Engineer: This site on a bacterial YdhG-like domain-containing protein mixes aromatic rings with charged side chains, so a binder has to cover greasy surface without burying charges unpaired. The binder is a nanobody.

The target sequence: MLRNANSKSNDVLPGGVDEYIEKCPKDVQVRLTDIRIAIQAAAPGSTETVSYFQMPGYFYEGYDYNGMFAWFSFKKPHVRLHVRPPVLEDNKEDLGGYASTKAIVSFPVDRAIPKILVKKLVKASIKAMKQKNESA

The starting nanobody: EVQLVESGGGLVQAGGSLRLFCAASGFTVRNVAVAWLRQAPGKRREWVALIDDDGDTKYADSVKDRFTISRDNAKNTVSLQMNSLKPEDTAIYFCARRDELFEVLWGQGTQVTVSS

A model of the two together, with the target as the first chain:
């Protein structure tokens, strides 16, 4: 057996999110910063990192991808919030006209970020993450 | 039965080259993000390279210009070409995939040993 599964999660260091945002176009930086602030407001005390897949993401205790609950990214012409299934399905009425998958909701860069919606989805994702980990 | 299996590791002298392979079964590599990581004894596991779901690549500064990650959709593999190897590259190398639901799958790892 390789190093066991619990040692894998402990190796991810916080950080890299400033650099991710700084490499994006200036109008995108504004939107990503709004998402970042909304996530942090919904998840006080969480840690952010770009993780192994080089995308900003959030967790509370020793890193484990199963313990992460929110991510954000830029994919032109959208900024995106990533949350754990089934959060987006369970809150579909609140998504309005925003394009979504089971895990990703997309926000056009040319519009303001719906911060209240982002906070709601992140709080729901934290709950979903805790429920999945308890039933495992 | 979703799996990732690494191969191609071994012993090589400094300055040499190796090519690692990450073979997927039970899913296709075409539209998933795949990363290579490595872990040397007593050290933290570190990210090495990424090919994202759009085919864009990124590298850790320590391997930039020496390592190349690529995807072969026909063979359902991702590879890591490692050139100009140094003793500091000695580690167990792992591949990992993140799917569209943000679920992560790890391989078992392959040992790379670079002798001086």
């Amino acid at each position: 057996m390789l190093r066991n599964a619990n040692s894998k999660s402990n190796d991810v260091l916080p950080g890299g999110v400033d650099e991710y945002i700084e490499k994006c176009p200036k109008d995108v930086q504004v939107r990503l910063t709004d998402i970042r602030i909304a996530i942090q407001a919904a998840a006080p005390g969480s840690t952010e990192t770009v993780s192994y897949f080089q995308m900003p993401g959030y967790f509370y205790e020793g890193y484990d991808y199963n313990g992460m609950f929110a991510w954000f990214s830029f994919k032109k012409p959208h900024v995106r919030l990533h949350v754990r299934p089934p959060v987006l399905e369970d809150n579909k009425e609140d998504l309005g006209g925003y394009a979504s998958t089971k895990a990703i909701v997309s926000f056009p860069v040319d519009r303001a970020i719906p911060k209240i919606l982002v906070k709601k989805l992140v709080k729901a994702s934290i709950k979903a993450m805790k429920q999945k980990n308890e039933s495992a | 039965e979703v799996q990732l299996v690494e191969s191609g590791g071994g012993l090589v002298q400094a300055g040499g080259s190796l090519r690692l392979f990450c073979a997927a079964s039970g899913f296709t590599v075409r539209n998933v993000a795949v990363a290579w990581l490595r872990q040397a004894p007593g050290k933290r596991r570190e990210w090495v390279a990424l090919i994202d779901d759009d085919g864009d690549t990124k590298y850790a500064d320590s391997v930039k210009d020496r390592f190349t990650i690529s995807r072969d959709n026909a063979k359902n593999t991702v590879s890591l070409q490692m050139n100009s190897l140094k003793p500091e590259d000695t580690a167990i190398y792992f591949c990992a995939r993140r799917d569209e639901l943000f679920e992560v799958l790890w391989g078992q790892g392959t040992q790379v040993t670079v002798s001086s």

Analyst: Nothing here comes from an assay; the structures and binding effects are all computed. Numbering runs sequentially along each chain, with no antibody scheme, and residues are the nanobody's unless assigned to the target.

Engineer: Ala35 in CDR1 rests on target Phe53, and Val104 in CDR3 on target Phe53 and Tyr65. Is Ala35→Gly + Val104→Ile predicted to bind more strongly or more weakly than the parent sequence?

Analyst: More weakly. The nanobody shifts, and Ile104 keeps both rings and adds a backbone hydrogen bond to target Asn66, but Gly35 only grazes target Phe53. The missing methyl may matter, though neither mutation is isolated.

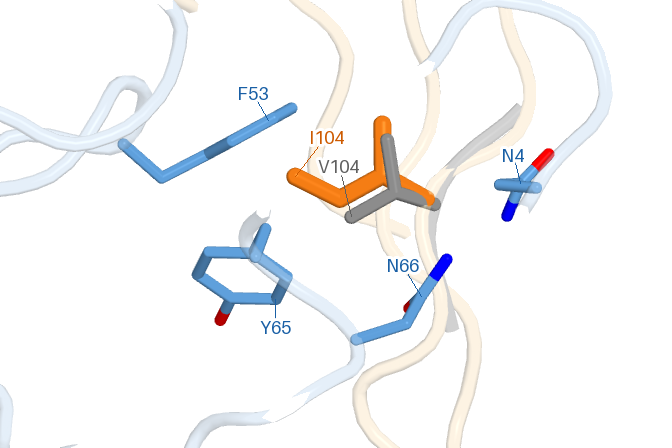
Val104→Ile near target Phe53, Tyr65 and Asn66, with the old side chain gray, the new one orange and target residues blue. Each close-up shows one of several predicted models, with close polar atoms joined by dashes; only those that persist from model to model count as bonds in the text.

Engineer: Is Val104→Leu alone, against those same two rings, an improvement or a regression?

Analyst: A large predicted regression, with no reliable binding pose. Leucine branches farther from the backbone than valine and may fit poorly in this parent sequence.

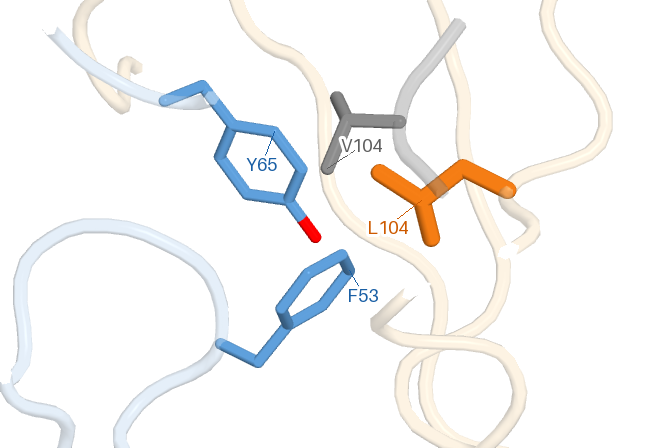
Val104→Leu beside target Phe53 and Tyr65.

Engineer: In CDR3, Leu101 lies against target Lys102, and Glu103 forms a salt bridge with target Lys132. Evaluate Leu101→Ser + Glu103→Asp: better, worse or equivalent?

Analyst: Far worse in the prediction, and the nanobody cannot be placed with confidence. The shorter aspartate might struggle to reach the lysine, but that is conjecture.

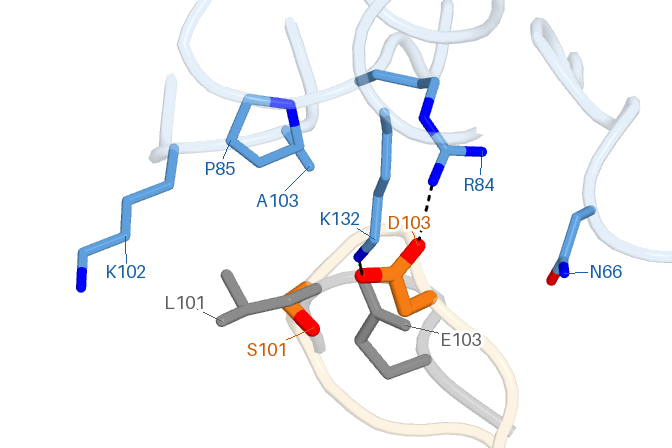
Leu101→Ser + Glu103→Asp near target Pro85, Lys102 and Lys132.

Engineer: Lys58 in CDR2 brushes target Gln54, while Arg98 in CDR3 lies against target Phe53 and Tyr65. How does Lys58→Asn + Arg98→Gln alter recognition?

Analyst: Predicted recognition worsens. In a shifted pose, Asn58 stays marginal, and Gln98 leaves target Tyr65 and only skims target Phe53 and Met55. Arginine's long chain probably supplies packing that glutamine cannot.

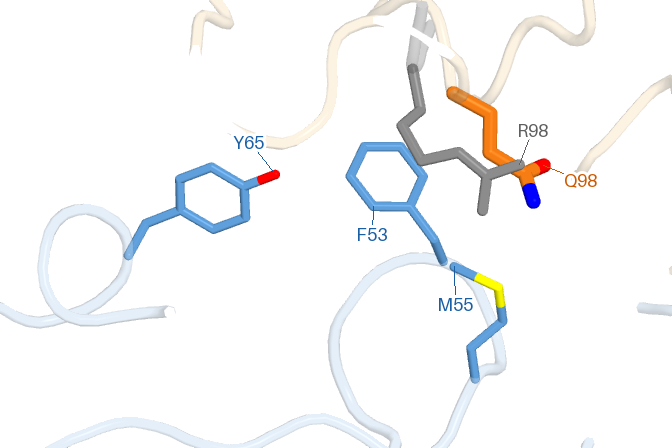
Arg98→Gln with target Phe53, Met55 and Tyr65.

Engineer: Ala96 in CDR3 hardly reaches target Phe53. What does Ala96→Lys do to binding?

Analyst: It is expected to impair binding severely, and no trustworthy pose emerges. There may be no room here for a long, charged side chain.

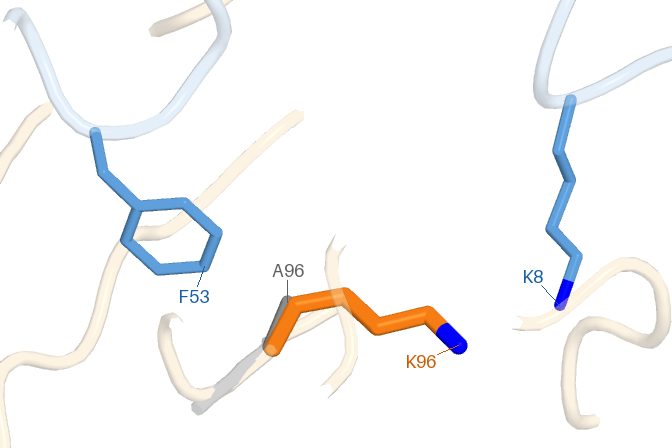
Ala96→Lys, overlaid on the earlier design's pose, near target Lys8 and Phe53.

Engineer: Leu101 touches target Lys102, and its CDR3 neighbor Phe102 meets target Met55, Trp71 and His82. Does Leu101→Ser + Phe102→Met improve affinity?

Analyst: Yes, predicted affinity improves, and this mutant becomes the parent sequence. Ser101 sits against target Pro85, and Met102 against target Tyr65, Trp71, His82 and Ala103. Flexible methionine may follow this surface better than a rigid ring, though either mutation could be responsible.

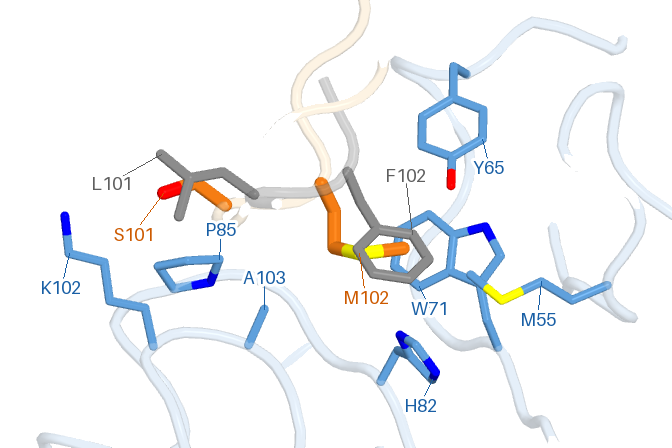
Leu101→Ser + Phe102→Met among target Tyr65, Trp71, His82, Pro85 and Ala103.

Engineer: With Ala96 grazing target Phe53 and Ser101 on target Pro85, is Ala96→Arg + Ser101→Gly a stronger binder or a weaker one?

Analyst: A much weaker one by prediction, with no dependable pose. As with lysine, bulk and positive charge at 96 are suspect, although glycine could also loosen the loop.

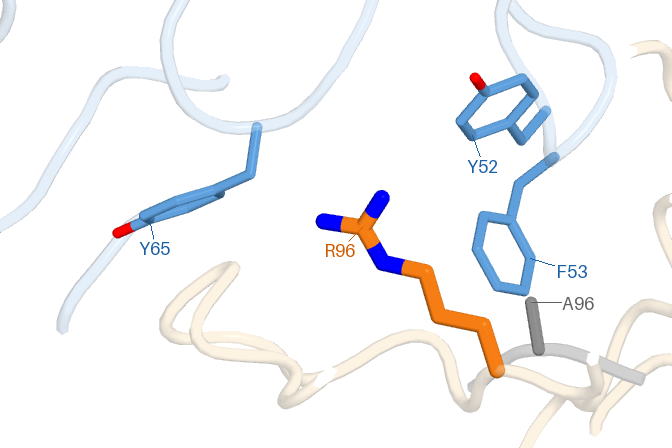
Ala96→Arg near target Tyr52, Phe53 and Tyr65.

Engineer: Arg98 spans target Phe53 and Tyr65, and Ser101 meets target Pro85. Is Arg98→His + Ser101→Met an improvement or a regression?

Analyst: A computed regression. Met101 reaches target Pro85 and Lys102, but His98 retains only target Phe53. Both replacements for Arg98 lose the tyrosine, suggesting that its reach matters.

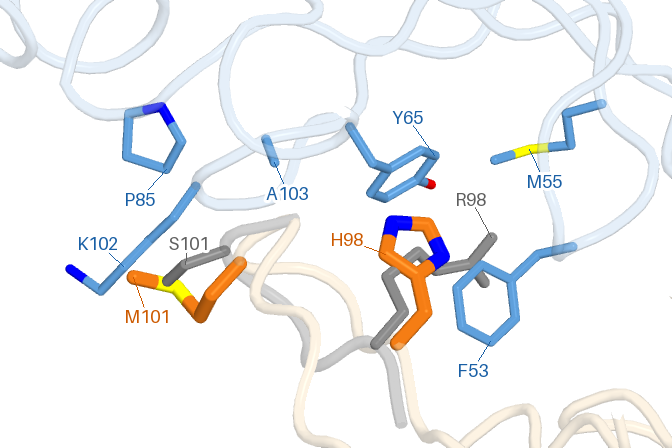
Arg98→His + Ser101→Met with target Phe53, Tyr65, Pro85 and Lys102.

Engineer: Val34 in CDR1 skims target Phe53, and Leu50 in CDR2 leans on target Phe53 and Gln54. Is Val34→Asn + Leu50→Phe better, worse or equivalent?

Analyst: A worse binder, as modelled. Both positions keep the same contacts, so these do not explain the loss.

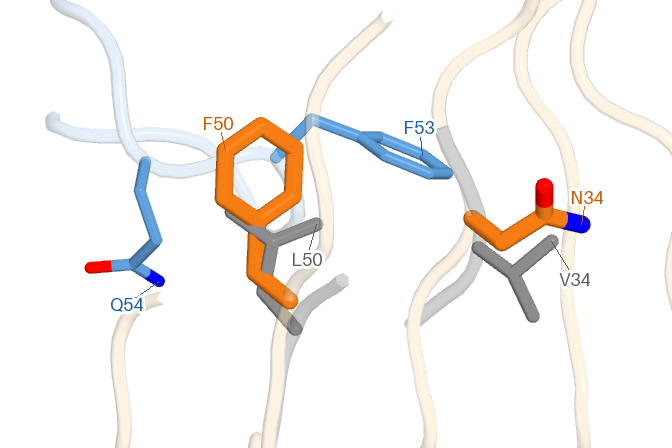
Val34→Asn + Leu50→Phe beside target Phe53 and Gln54.

Engineer: Val104 still rests on target Phe53 and Tyr65. How does Val104→Leu alter recognition with Ser101 and Met102 present?

Analyst: Predicted recognition worsens sharply. Leu104 touches both rings, but the nanobody moves, perhaps because leucine fits only by disturbing the surrounding interface.

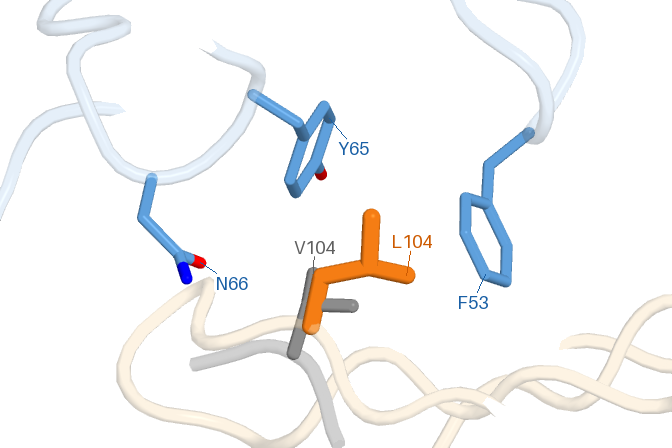
Val104→Leu with target Phe53, Tyr65 and Asn66.

Engineer: Lys58 lightly touches target Gln54, as Arg97 in CDR3 does target Phe53. Explain what Lys58→Tyr + Arg97→Asp does.

Analyst: It greatly impairs modelled binding. Neither new residue holds a steady contact, and the pose changes. Despite some new packing, Glu100 loses its salt bridge to target Lys102, Met102 leaves target His82, and Arg98 approaches the like charge of target Arg80. The charge reversal may reorganize CDR3.

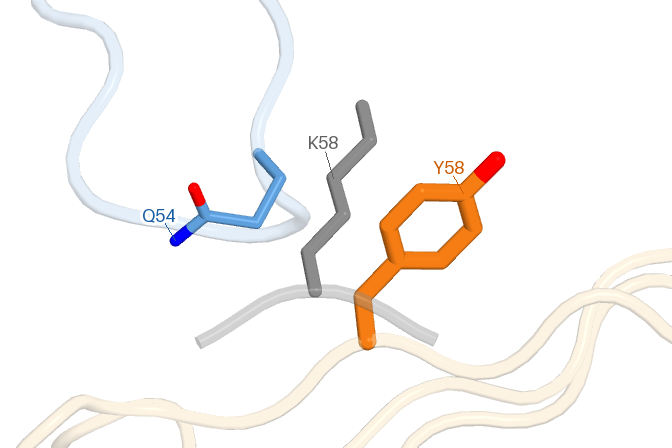
Lys58→Tyr near target Gln54.

Engineer: Ala33 and Ala35 in CDR1 both sit against target Phe53. Does Ala33→Tyr + Ala35→Glu improve affinity?

Analyst: Yes, computed affinity rises, and both mutations join the parent sequence. Tyr33 covers target Phe53 and Met55, while Glu35 packs against that phenylalanine and hydrogen-bonds to its backbone. The nanobody resettles, giving up some contacts, including Ser101 on target Pro85, but in CDR2 Asp52 now pairs with target Lys75, and Asp53 and Asp54 with target Arg80. The gain plausibly reflects both the local fit and these salt bridges.

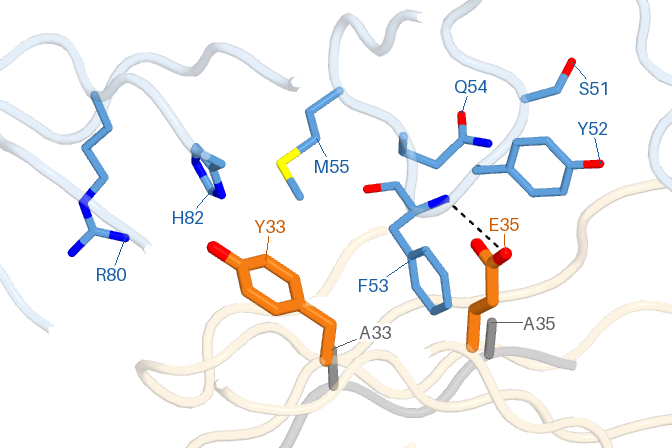
Ala33→Tyr + Ala35→Glu among target Tyr52, Phe53, Met55 and Arg80.

Engineer: In this parent sequence, Val104 again contacts target Phe53 and Tyr65. Does Val104→Leu make a stronger binder or a weaker one?

Analyst: A stronger one in the prediction, so it is carried forward. Leu104 keeps both rings and adds target Tyr52. Glu35 gains a hydrogen bond to target Asn10, and framework Arg45 trades its salt bridge with target Asp11 for a hydrogen bond to the backbone of target Ser9. The pose that comes with Tyr33 and Glu35 apparently accommodates a leucine that the earlier backgrounds do not.

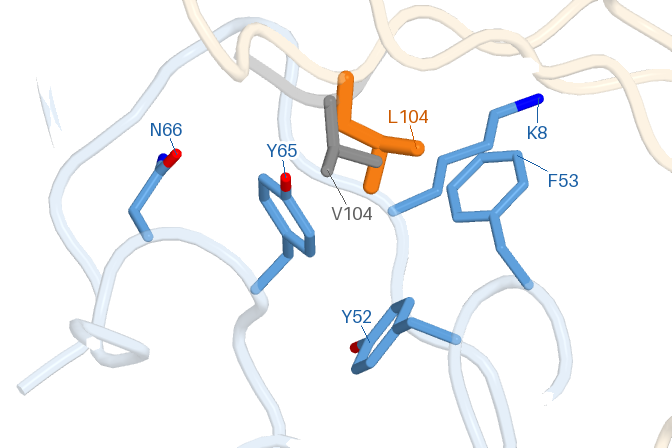
Val104→Leu among target Tyr52, Phe53 and Tyr65.

Engineer: Leu50 touches target Phe53, and the nanobody's Asp53 pairs with target Arg80. Is Leu50→Tyr + Asp53→Ser an improvement or a regression?

Analyst: A steep predicted regression, leaving the pose uncertain. Serine cannot form the salt bridge, and both mutants with a ring at 50 fare worse, so lost charge and crowding are each plausible.

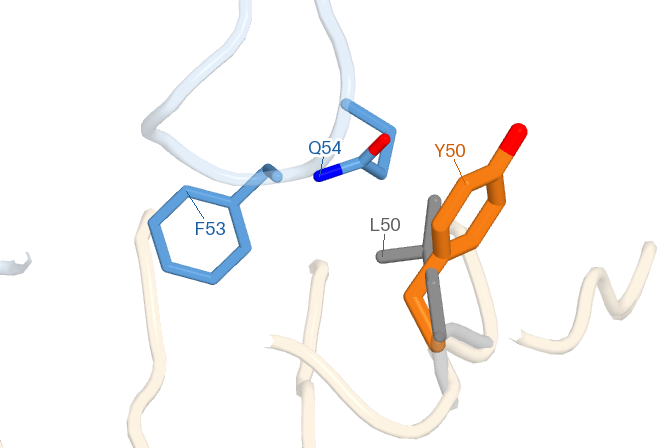
Leu50→Tyr, overlaid on the earlier design's pose, beside target Phe53 and Gln54.

Engineer: Glu35 hydrogen-bonds to target Asn10 and the target Phe53 backbone. Met102 touches target Trp71, Pro85 and Ala103, with a backbone hydrogen bond to target Tyr65. Evaluate Glu35→Ala + Met102→Phe.

Analyst: A far worse binder, by prediction. Ala35 still touches target Phe53 but loses both hydrogen bonds, while Phe102 keeps most contacts, exchanging target Pro85 for target His82. Tyr33 and Asp54 also let go of target Arg80. The thinner polar network is a likely cause, though the two reversions cannot be separated.

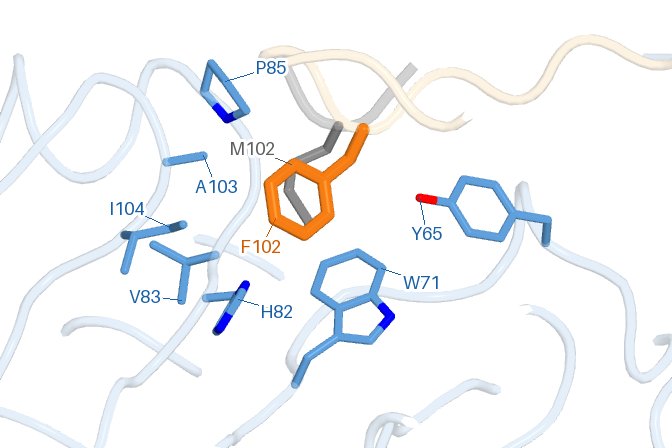
Met102→Phe among target Tyr65, Trp71, His82, Pro85 and Ala103.

Engineer: Tyr33 covers target Phe53 and Met55 and hydrogen-bonds to target Arg80, while Asp56 in CDR2 pairs with target Lys75. How does Tyr33→Met + Asp56→Gln alter recognition?

Analyst: Modelled recognition becomes much worse, and no convincing complex forms. Removing the ring, its hydroxyl and a negative charge probably undermines both packing and polar pairing.

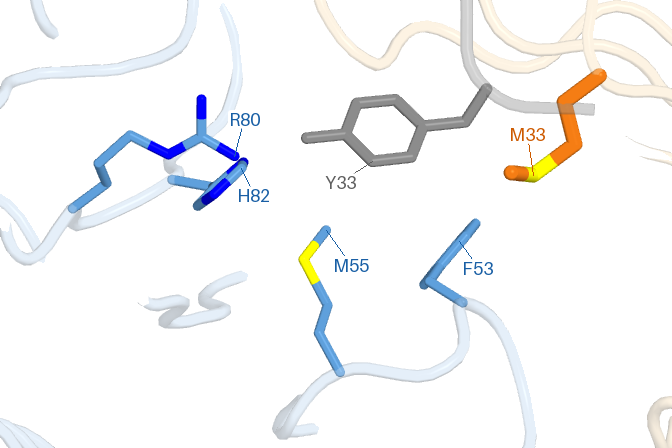
Tyr33→Met near target Phe53, Met55, Arg80 and His82.

Engineer: Which design comes out best overall?

Analyst: The one carrying Ala33→Tyr + Ala35→Glu + Leu101→Ser + Phe102→Met + Val104→Leu. It is predicted to bind far better than the start, with a confidently modelled interface.

Its sequence: EVQLVESGGGLVQAGGSLRLFCAASGFTVRNVYVEWLRQAPGKRREWVALIDDDGDTKYADSVKDRFTISRDNAKNTVSLQMNSLKPEDTAIYFCARRDESMELLWGQGTQVTVSS

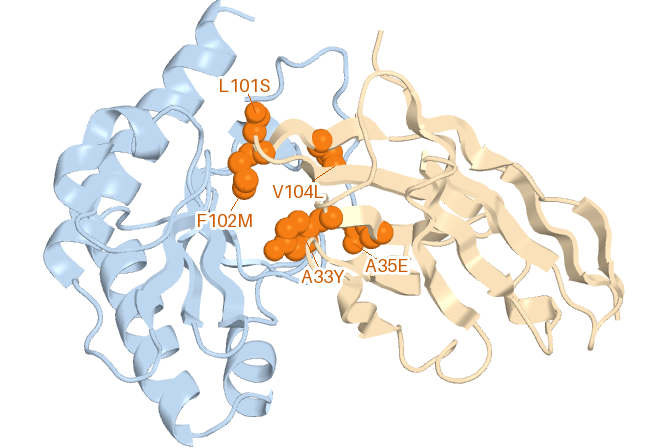
The whole final complex, with the target pale blue, the binder pale orange and side chains that differ from the start as orange spheres.

Engineer: What does this target want from a binder?

Analyst: The predictions favor surrounding target Phe53 with Tyr33, Glu35, Leu50, Arg98 and Leu104. That means a ring that can hydrogen-bond at 33, a hydrogen-bond acceptor at 35, an aliphatic chain at 50, and enough length at 98 to reach target Tyr65. Flexible Met102, alongside a small Ser101, appears to suit the surface around target Trp71.

Around that core, they favor acids facing the target's positive charges: the CDR2 aspartates for target Lys75 and Arg80, and Glu103 for target Lys132. Framework Leu37, Arg44, Arg45 and Trp106 hold the target loop from Lys8 to Asp11.

They disfavor long cationic residues at 96 and, on evidence from paired mutations only, rings at 50, shorter residues at 98, an acid at 97 and loss of the interface acids. Leucine at 104 is favored only once Tyr33 and Glu35 are present; without them, valine is predicted to serve much better.